User: The target is gentisate 1,2-dioxygenase: MSLVDEPGVGDPRLRSLYEDIAAAGLRPLWTITEQLLTPTPRPRAVPWLWRSAVLRPLAERAIRLVPVERGGERRVLSLANPGLGGRPYAAGTLWGALQCLGPNETAPAHRHTPGAIRFVIEGEGVWTTVDGDACDMRPGDLILTPGGAWHDHANGGDGSMFWFDGLDLPMVEALDAVFFEPHPDLRQPVTGPHNRSEAAWAGGGGDAARTMTRGAVTRALDPAPSPLLVYRWAETDAHLSRLAAAGEGPLVSVEFTNPHSGASVLPTLSCGMHRVLPGGASAPVRRSGNTVFVVFRGEGSSVVDGCRFDWTAGDMFVVPSWSVAEHFSDGGADLFGLGDAPVLRALGLYREETLPRRQEVTGVFGEGTAA

The starting binder is: SVWQWYKNQFKANKGKNFPQLADIAYRVVRQLEDSIEEEKDEDTKKTMKRIIKKIEKMIKKKKIDAEEIIELLDELE

Predicted structure:
């Protein structure tokens, strides 16, 4: 960033101008154009993988060492992308984390402007209450806590609970619009039987077409969040199986939708499930916008910008904007995906390209060198 | 480390053209600038600033030496 190396700095008049500009707290755009006005997206986030074999033991230690009296009501291990300068974000637009709740613990009620989703990895007996509606959480379920809604968590079971926690917090922070409010009573009453949104909005097998769409949502932004708060794994699994039986593949994808409007589940966040069929290899695709993946079932690999990421259930990884990704699994796998595409589509910023050829693998994540 | 990620990207792209190598080089310079803001050790900051200047010189000359950048990033490991 030193202006002393700029062309023409030998001219005393230009050197004086640069000194005066810097002293005034200004930057001359002609010296930084190529860093700002890039031909394609140049995100700070790098492709990265956080392993369940590392995350789970740390979460279990945190359950023991960070009980409620030490802040354990917010026992969240955020995915801190090493490209982001110490910020606790998975990508420039997405917060991702492993959250855990020990037996008989509660997390106090609060509301905040960032919208959130929960994808259940492991455990039973936990529920999330959203504006009085207690939503039971089971492995593979997606639970929504829309921005501004009161929410809390309770574990009534004997075991620990683990879920992926996804938020648009980095977007809301960049807009300087974060508001956070603890509930005055630290709890909210449950105002009826559990799973009320599901009773109202989730249907039988035919209604899966209203709660998820094959591929991705492409319609215009609806600012209203989905009134359905829970998307059950049994319905997702059945729908992916039906699509595969109908000839979809080698990657079968669905995006969860607002059953009222057909839009994405939140105005800022998309959530999807992606099944790599046995022996399957997805096409090499790049998209504007960030995606965080959680491996729900199975094992396999992804090649991201020439680097192979080998993953198993519970692993989490990020594909930053405009990185090329391909996904592979010999035995089949299910990947949950969190993305920012709803905002990009609403602003006319979404782009997608399928490359004509598979990437050459030039390195393996975690081994230090590429072949 | 993030430096290992970038070293691997340069290894993977050694034979590529200047725009492709420059894209990676710009990302490394930005990563170094961001890291200087958070770094407390003055000797590490000096090393980062020196690496930035060397990479920026390569960019201005339109001649990226991927092996030299890999060696420079090794100093941060």
């Amino acid at each position: 960033m030193s202006l002393v190396d700029e062309p023409g700095v030998g001219d005393p008049r230009l050197r004086s101008l640069y000194e005066d500009i810097a002293a005034a707290g200004l930057r001359p755009l002609w010296t930084i154009t190529e860093q700002l006005l890039t031909p394609t997206p140049r995100p700070r986030a790098v492709p990265w993988l956080w392993r369940s074999a590392v995350l789970r033991p740390l979460a279990e230690r945190a359950i023991r060492l960070v009980p409620v009296e030490r802040g354990g009501e917010r026992r969240v291990l955020s995915l801190a992308n090493p490209g982001l300068g110490g910020r606790p974000y998975a990508a420039g637009t997405l917060w991702g984390a492993l959250q855990c709740l020990g037996p008989n613990e509660t997390a106090p009620a609060h509301r905040h402007t960032p919208g959130a989703i929960r994808f259940v990895i492991e455990g039973e007996g936990v529920w999330t209450t959203v504006d009085g509606d207690a939503c039971d959480m089971r492995p593979g379920d997606l639970i929504l806590t829309p921005g501004g809604a009161w929410h809390d968590h309770a574990n009534g079971g004997d075991g620990s609970m683990f879920w992926f926690d996804g938020l648009d917090l980095p977007m809301v922070e960049a807009l300087d619009a974060v508001f956070f409010e603890p509930h005055p009573d630290l709890r909210q009453p449950v105002t009826g039987p559990h799973n009320r949104s599901e009773a109202a909005w989730a249907g039988g097998g035919g209604d899966a077409a209203r709660t998820m769409t094959r591929g991705a949502v492409t319609r215009a932004l609806d600012p209203a969040p989905s009134p359905l708060l829970v998307y059950r794994w049994a319905e997702t699994d059945a729908h992916l199986s039906r699509l595969a039986a109908a000839g979809e593949g080698p990657l079968v994808s669905v995006e969860f939708t607002n059953p009222h409007s057909g839009a994405s589940v939140l105005p800022t966040l998309s959530c999807g499930m992606h099944r790599v069929l046995p022996g399957g290899a997805s096409a090499p695709v790049r998209r504007s916008g960030n995606t965080v993946f959680v491996v729900f079932r199975g094992e396999g690999s992804s090649v991201v910008d020439g680097c192979r990421f080998d993953w198993t259930a519970g692993d989490m990884f990020v594909v930053p904007s405009w990185s090329v990704a391909e996904h592979f699994s010999d035995g089949g796998a299910d990947l949950f995906g969190l993305g920012d595409a709803p905002v990009l589509r609403a602003l006319g910023l979404y782009r997608e390209e399928t490359l004509p050829r598979r990437q050459e693998v030039t390195g393996v994540f975690g081994e230090g060198t590429a072949a | 480390s993030v430096w290992q990620w970038y070293k691997n990207q340069f290894k993977a792209n050694k034979g590529k053209n200047f725009p492709q190598l420059a894209d990676i080089a710009y990302r490394v310079v930005r990563q170094l600038e961001d890291s200087i803001e958070e770094e407390k050790d003055e000797d590490t900051k000096k090393t980062m600033k020196r690496i930035i200047k060397k990479i920026e010189k390569m960019i201005k000359k339109k001649k990226i030496d991927a092996e030299e950048i890999i060696e420079l990033l090794d100093e941060l490991e």

Every structure and verdict on binding here is a prediction from a model, not a measurement.

What happens if the binder changes glutamine 4 to glutamate, arginine 27 to proline, aspartate 34 to glutamate and lysine 60 to glutamate?

Advisor: This mutant ranks worse, so the start remains the running best. Binder Glu34 keeps the salt bridge to target Arg44, but Glu60 loses lysine's hydrogen bond to target Asp5's backbone, and Glu4 only grazes target Gly368. Proline may also strain the binder's second helix.

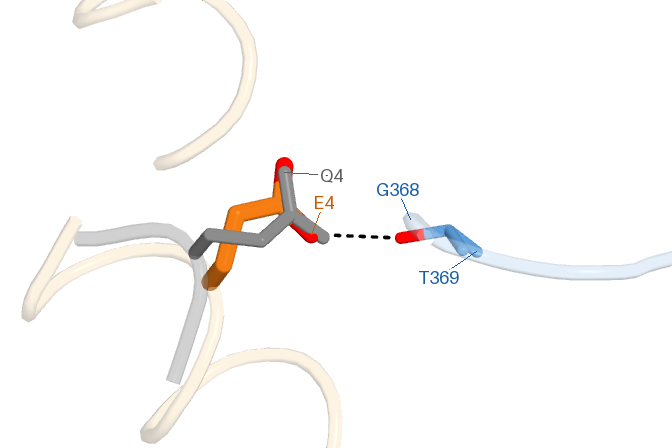
Glutamine 4 to glutamate near Gly368 and Thr369, with the old side chain gray, the new orange and target residues blue. Throughout, dashed lines are the polar contacts of just the one model drawn; the discussion ignores those that don't recur across predictions.

User: How about asparagine 8 to histidine, lysine 11 to arginine and alanine 12 to arginine?

Advisor: These are expected to enhance affinity, and this mutant becomes the running best. Where asparagine made no steady contact, binder His8 rests against target Gly306, Cys307 and Ala370 and hydrogen-bonds to Thr362. Binder Arg12 reaches the backbone of target Asp305, while Arg11 is marginal. The new contacts probably help, though no substitution is isolated.

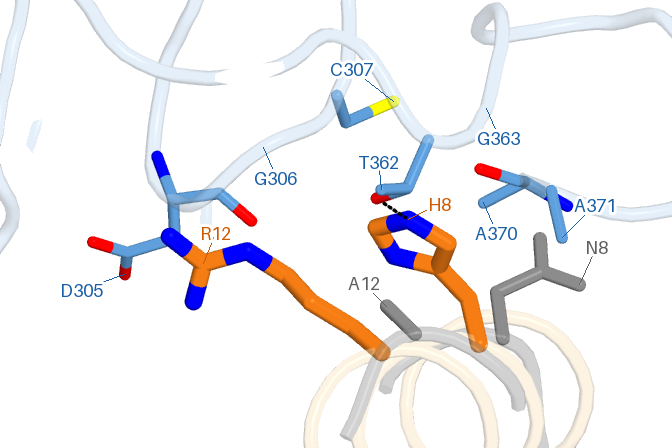
Asparagine 8 to histidine and alanine 12 to arginine, near target Asp305, Cys307 and Thr362.

User: And asparagine 17 to glycine, glutamate 33 to lysine, serine 35 to aspartate and glutamate 38 to isoleucine?

Advisor: The set ranks better and joins the previous three substitutions in the running best. The contacts don't explain why: binder Asp35 and Ile38 merely brush the target's loop at Gly85, while Gly17 and Lys33 make no lasting contact.

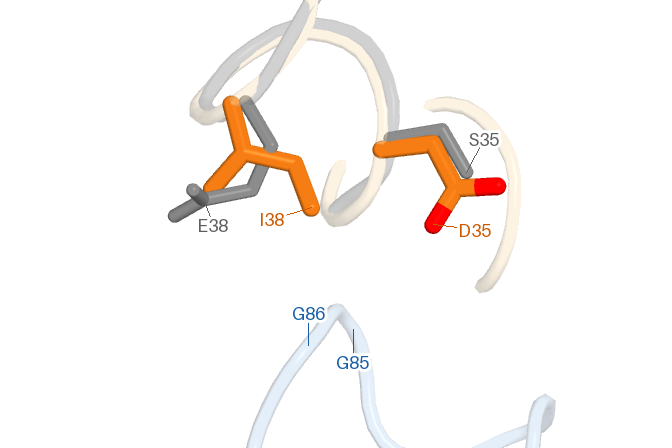
Glutamate 38 to isoleucine and serine 35 to aspartate, near target Gly85 and Gly86.

User: What about arginine 12 to valine, aspartate 23 to leucine, arginine 27 to proline and lysine 60 to glutamate?

Advisor: They are predicted to be highly deleterious. No reliable complex emerges, so explanations are tentative. Valine cannot supply arginine's side-chain hydrogen bond, and leucine cannot replace binder Asp23's salt bridge to target Arg42.

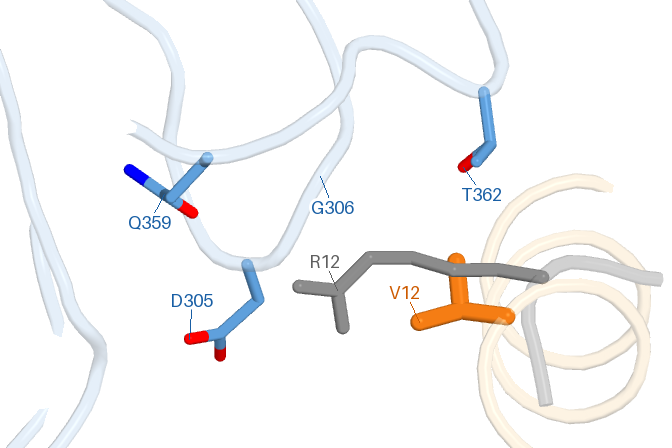
Arginine 12 to valine, with target Asp305, Gly306 and Thr362.

User: Arginine 12 to glutamine, glutamine 31 to leucine, isoleucine 38 to leucine and lysine 60 to arginine?

Advisor: The combination is computed to be unfavorable. Binder Gln12 still bonds to target Asp305, and Arg60 gains a salt bridge with target Asp5. However, Gln12 gives up contact with target Gly306, and nonpolar Leu31 loses the hydrogen bond to target Pro82's backbone. These losses may outweigh the gain.

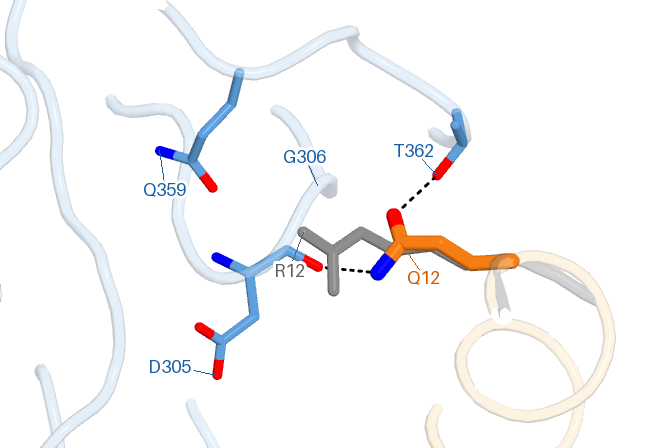
Arginine 12 to glutamine, beside target Asp305 and Thr362.

User: Histidine 8 to phenylalanine, tyrosine 26 to leucine and glutamine 31 to methionine?

Advisor: This mutant ranks worse. Binder Phe8, Leu26 and Met31 still touch the target but forfeit hydrogen bonds to its Thr362, Glu34 and Pro82, respectively. Despite a new backbone bond to target Gln35, nonpolar packing seems an inadequate replacement.

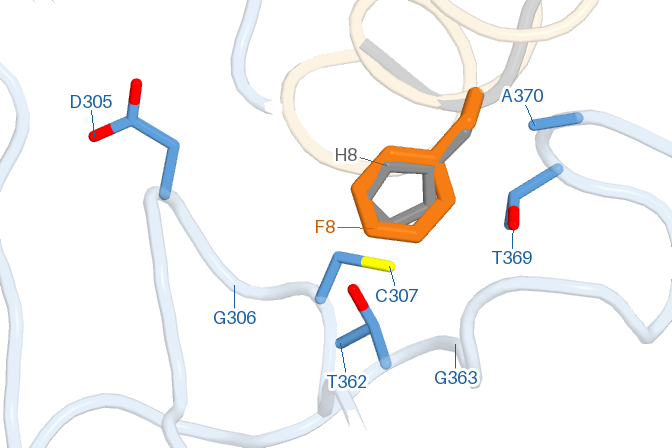
Histidine 8 to phenylalanine, among target Gly306, Cys307 and Thr362.

User: Glutamine 4 to arginine, arginine 12 to asparagine, arginine 27 to lysine and isoleucine 38 to leucine?

Advisor: Together they are expected to reduce affinity. Binder Arg4 gains a hydrogen bond to target Gly368, and Asn12 bonds to target Asp305 and Thr362, so the cause is unclear. Like glutamine, asparagine lacks arginine's positive charge and its packing against target Asp305 and Gly306, which may matter.

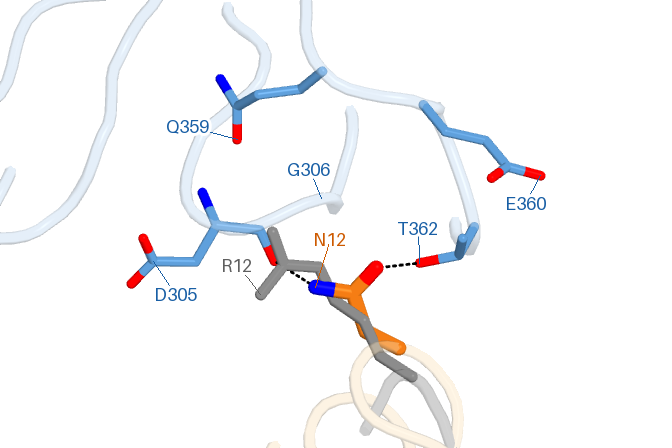
Arginine 12 to asparagine, beside target Asp305 and Thr362.

User: What of tyrosine 6 to phenylalanine, aspartate 23 to asparagine and arginine 27 to histidine?

Advisor: The prediction is that they are very harmful. Binder Asn23 trades the salt bridge with target Arg42 for a neutral hydrogen bond, and Phe6 nearly loses target Val46. Binder His27 removes a positive charge near Arg42 and bonds to target Arg44's backbone, apparently without compensating.

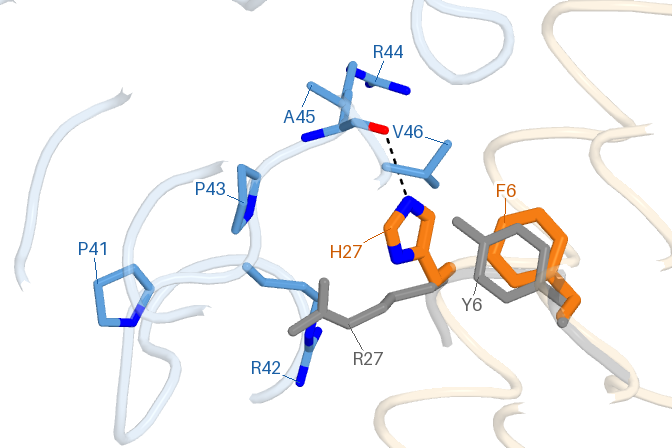
Arginine 27 to histidine and tyrosine 6 to phenylalanine, along target Arg42, Arg44 and Val46.

User: Glutamine 4 to leucine, glutamine 9 to threonine, aspartate 23 to arginine and isoleucine 38 to alanine?

Advisor: That ranks far worse. Binder Leu4 lies against target residues 368 to 370, but the shorter Thr9 loses the hydrogen bond to target Asp305's backbone. Binder Arg23 reverses the charge facing target Arg42, probably repelling it. Binder His8 also loses its bond to target Thr362.

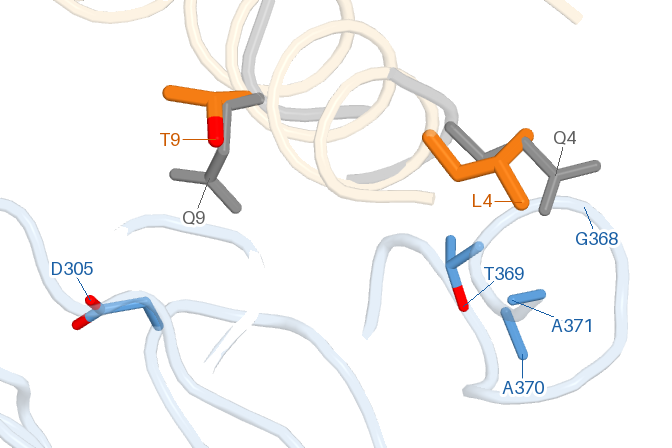
Glutamine 4 to leucine and glutamine 9 to threonine, with target Asp305, Gly368 and Ala370.

User: Serine 1 to tyrosine, aspartate 23 to glutamine and arginine 30 to glutamate?

Advisor: These are computed to be strongly unfavorable. Binder Gln23 gives up the Arg42 salt bridge. Glutamate might seem suited to the target's arginines, but binder Arg30 was donating hydrogen bonds to the backbone of target Arg42 and Pro43. Glu30 cannot, and only skims target Arg44.

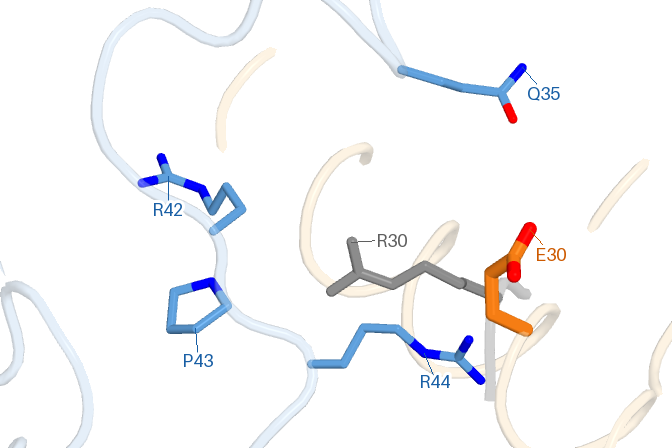
Arginine 30 to glutamate, facing target Arg42, Pro43 and Arg44.

User: Glutamine 4 to arginine, arginine 27 to lysine and glutamine 31 to glutamate?

Advisor: A large reduction in affinity is expected. Binder Arg4 shifts to target Ala371, and Lys27 stays against target Arg42. Binder Glu31 loses the bond to target Pro82, as leucine and methionine did, suggesting this position needs a hydrogen-bond donor. The contacts hardly explain so large a drop.

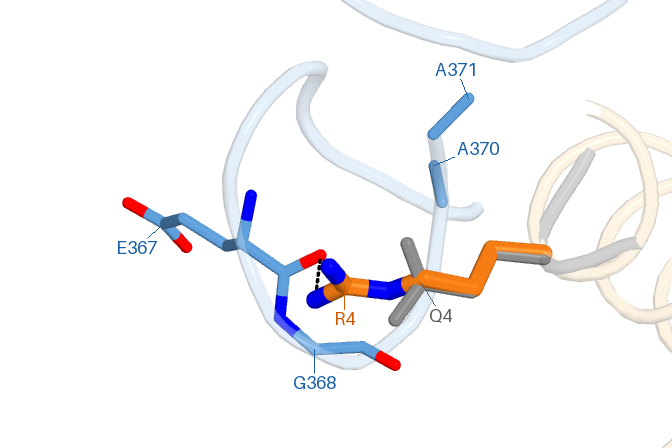
Glutamine 4 to arginine, near target Gly368, Ala370 and Ala371.

User: Arginine 11 to glutamate, arginine 12 to phenylalanine and aspartate 34 to asparagine?

Advisor: This mutant ranks much worse. Binder Phe12 covers target Asp305 and Gly306 but makes no hydrogen bond, and Glu11 has no stable contact. Neutral binder Asn34 loses the salt bridge to target Arg44, plausibly releasing an anchor of the second helix.

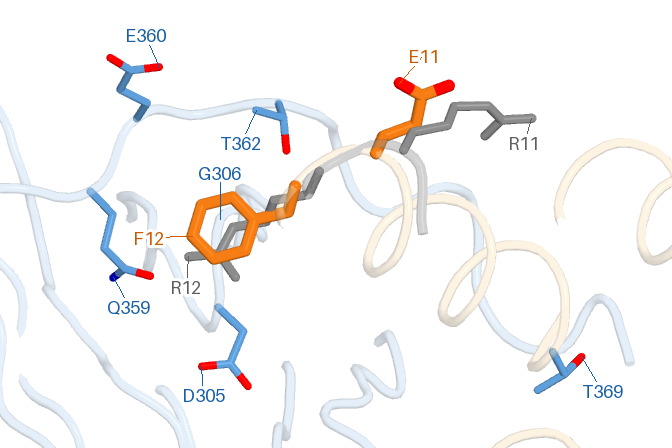
Arginine 12 to phenylalanine and arginine 11 to glutamate, near target Asp305, Thr362 and Thr369.

User: Serine 1 to leucine, valine 2 to threonine, aspartate 23 to glutamine and isoleucine 38 to leucine?

Advisor: They are predicted to be severely deleterious, with no trustworthy binding arrangement. Binder Asp23's charge disappears again, and threonine may be too polar for valine's place against target Val46 and Pro82.

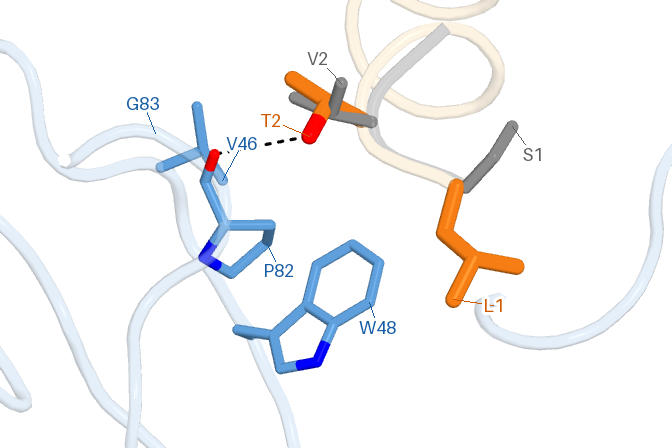
Valine 2 to threonine and serine 1 to leucine, with target Val46, Trp48 and Pro82.

User: Glutamine 4 to leucine, tryptophan 5 to phenylalanine, tyrosine 26 to tryptophan and isoleucine 38 to phenylalanine?

Advisor: The result ranks far worse. Binder Trp5 spanned target Val46, Pro47, Asp305, Cys307 and Phe309; the smaller phenylalanine reaches only Val46 and Pro47. Binder Trp26 loses tyrosine's hydrogen bond to target Glu34, and Arg12 loses its bond to target Asp305. Both helices appear less well seated.

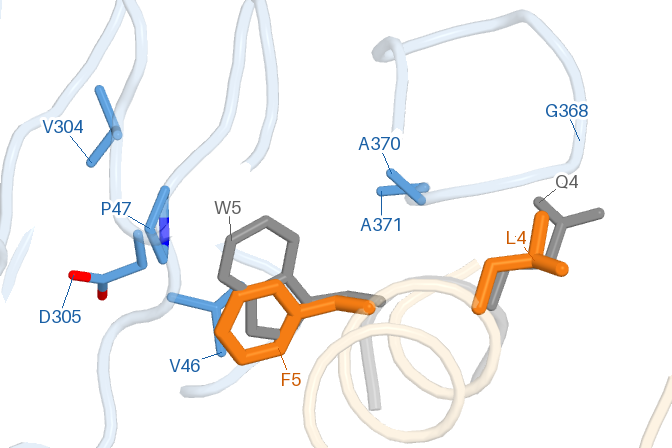
Tryptophan 5 to phenylalanine and glutamine 4 to leucine, near target Val46, Pro47 and Ala370.

User: Which design is best overall?

Advisor: The third mutant, which ranks far better than the start and has a confidently predicted interface. It carries binder His8, Arg11, Arg12, Gly17, Lys33, Asp35 and Ile38: SVWQWYKHQFRRNKGKGFPQLADIAYRVVRQLKDDIEIEKDEDTKKTMKRIIKKIEKMIKKKKIDAEEIIELLDELE

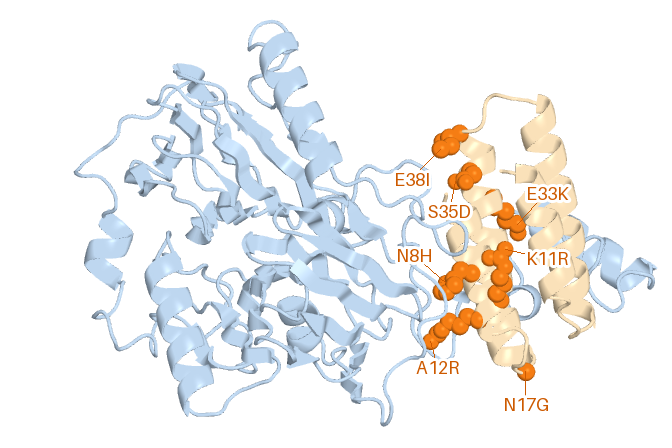
The final complex, target pale blue and binder pale orange, with side chains differing from the start as orange spheres.

User: What does this target want from a binder?

Advisor: Substitutions came in groups, so individual roles are inferred. On the binder's first helix, the predictions favor Val2, Trp5 and Tyr6 around target Val46, with tryptophan's large ring extending to target Phe309. They also favor hydrogen-bonding side chains: His8 for target Thr362, and Gln9 and Arg12 for target Asp305's backbone.

On the second helix, they favor acidic binder Asp23 and Asp34 opposite target Arg42 and Arg44, Tyr26 for target Glu34, and donors Arg30 and Gln31 for the target's backbone.

They disfavor shrinking Trp5, stripping those donors, placing proline in the second helix or neutralizing either aspartate. Every mutant lacking binder Asp23 ranks far worse.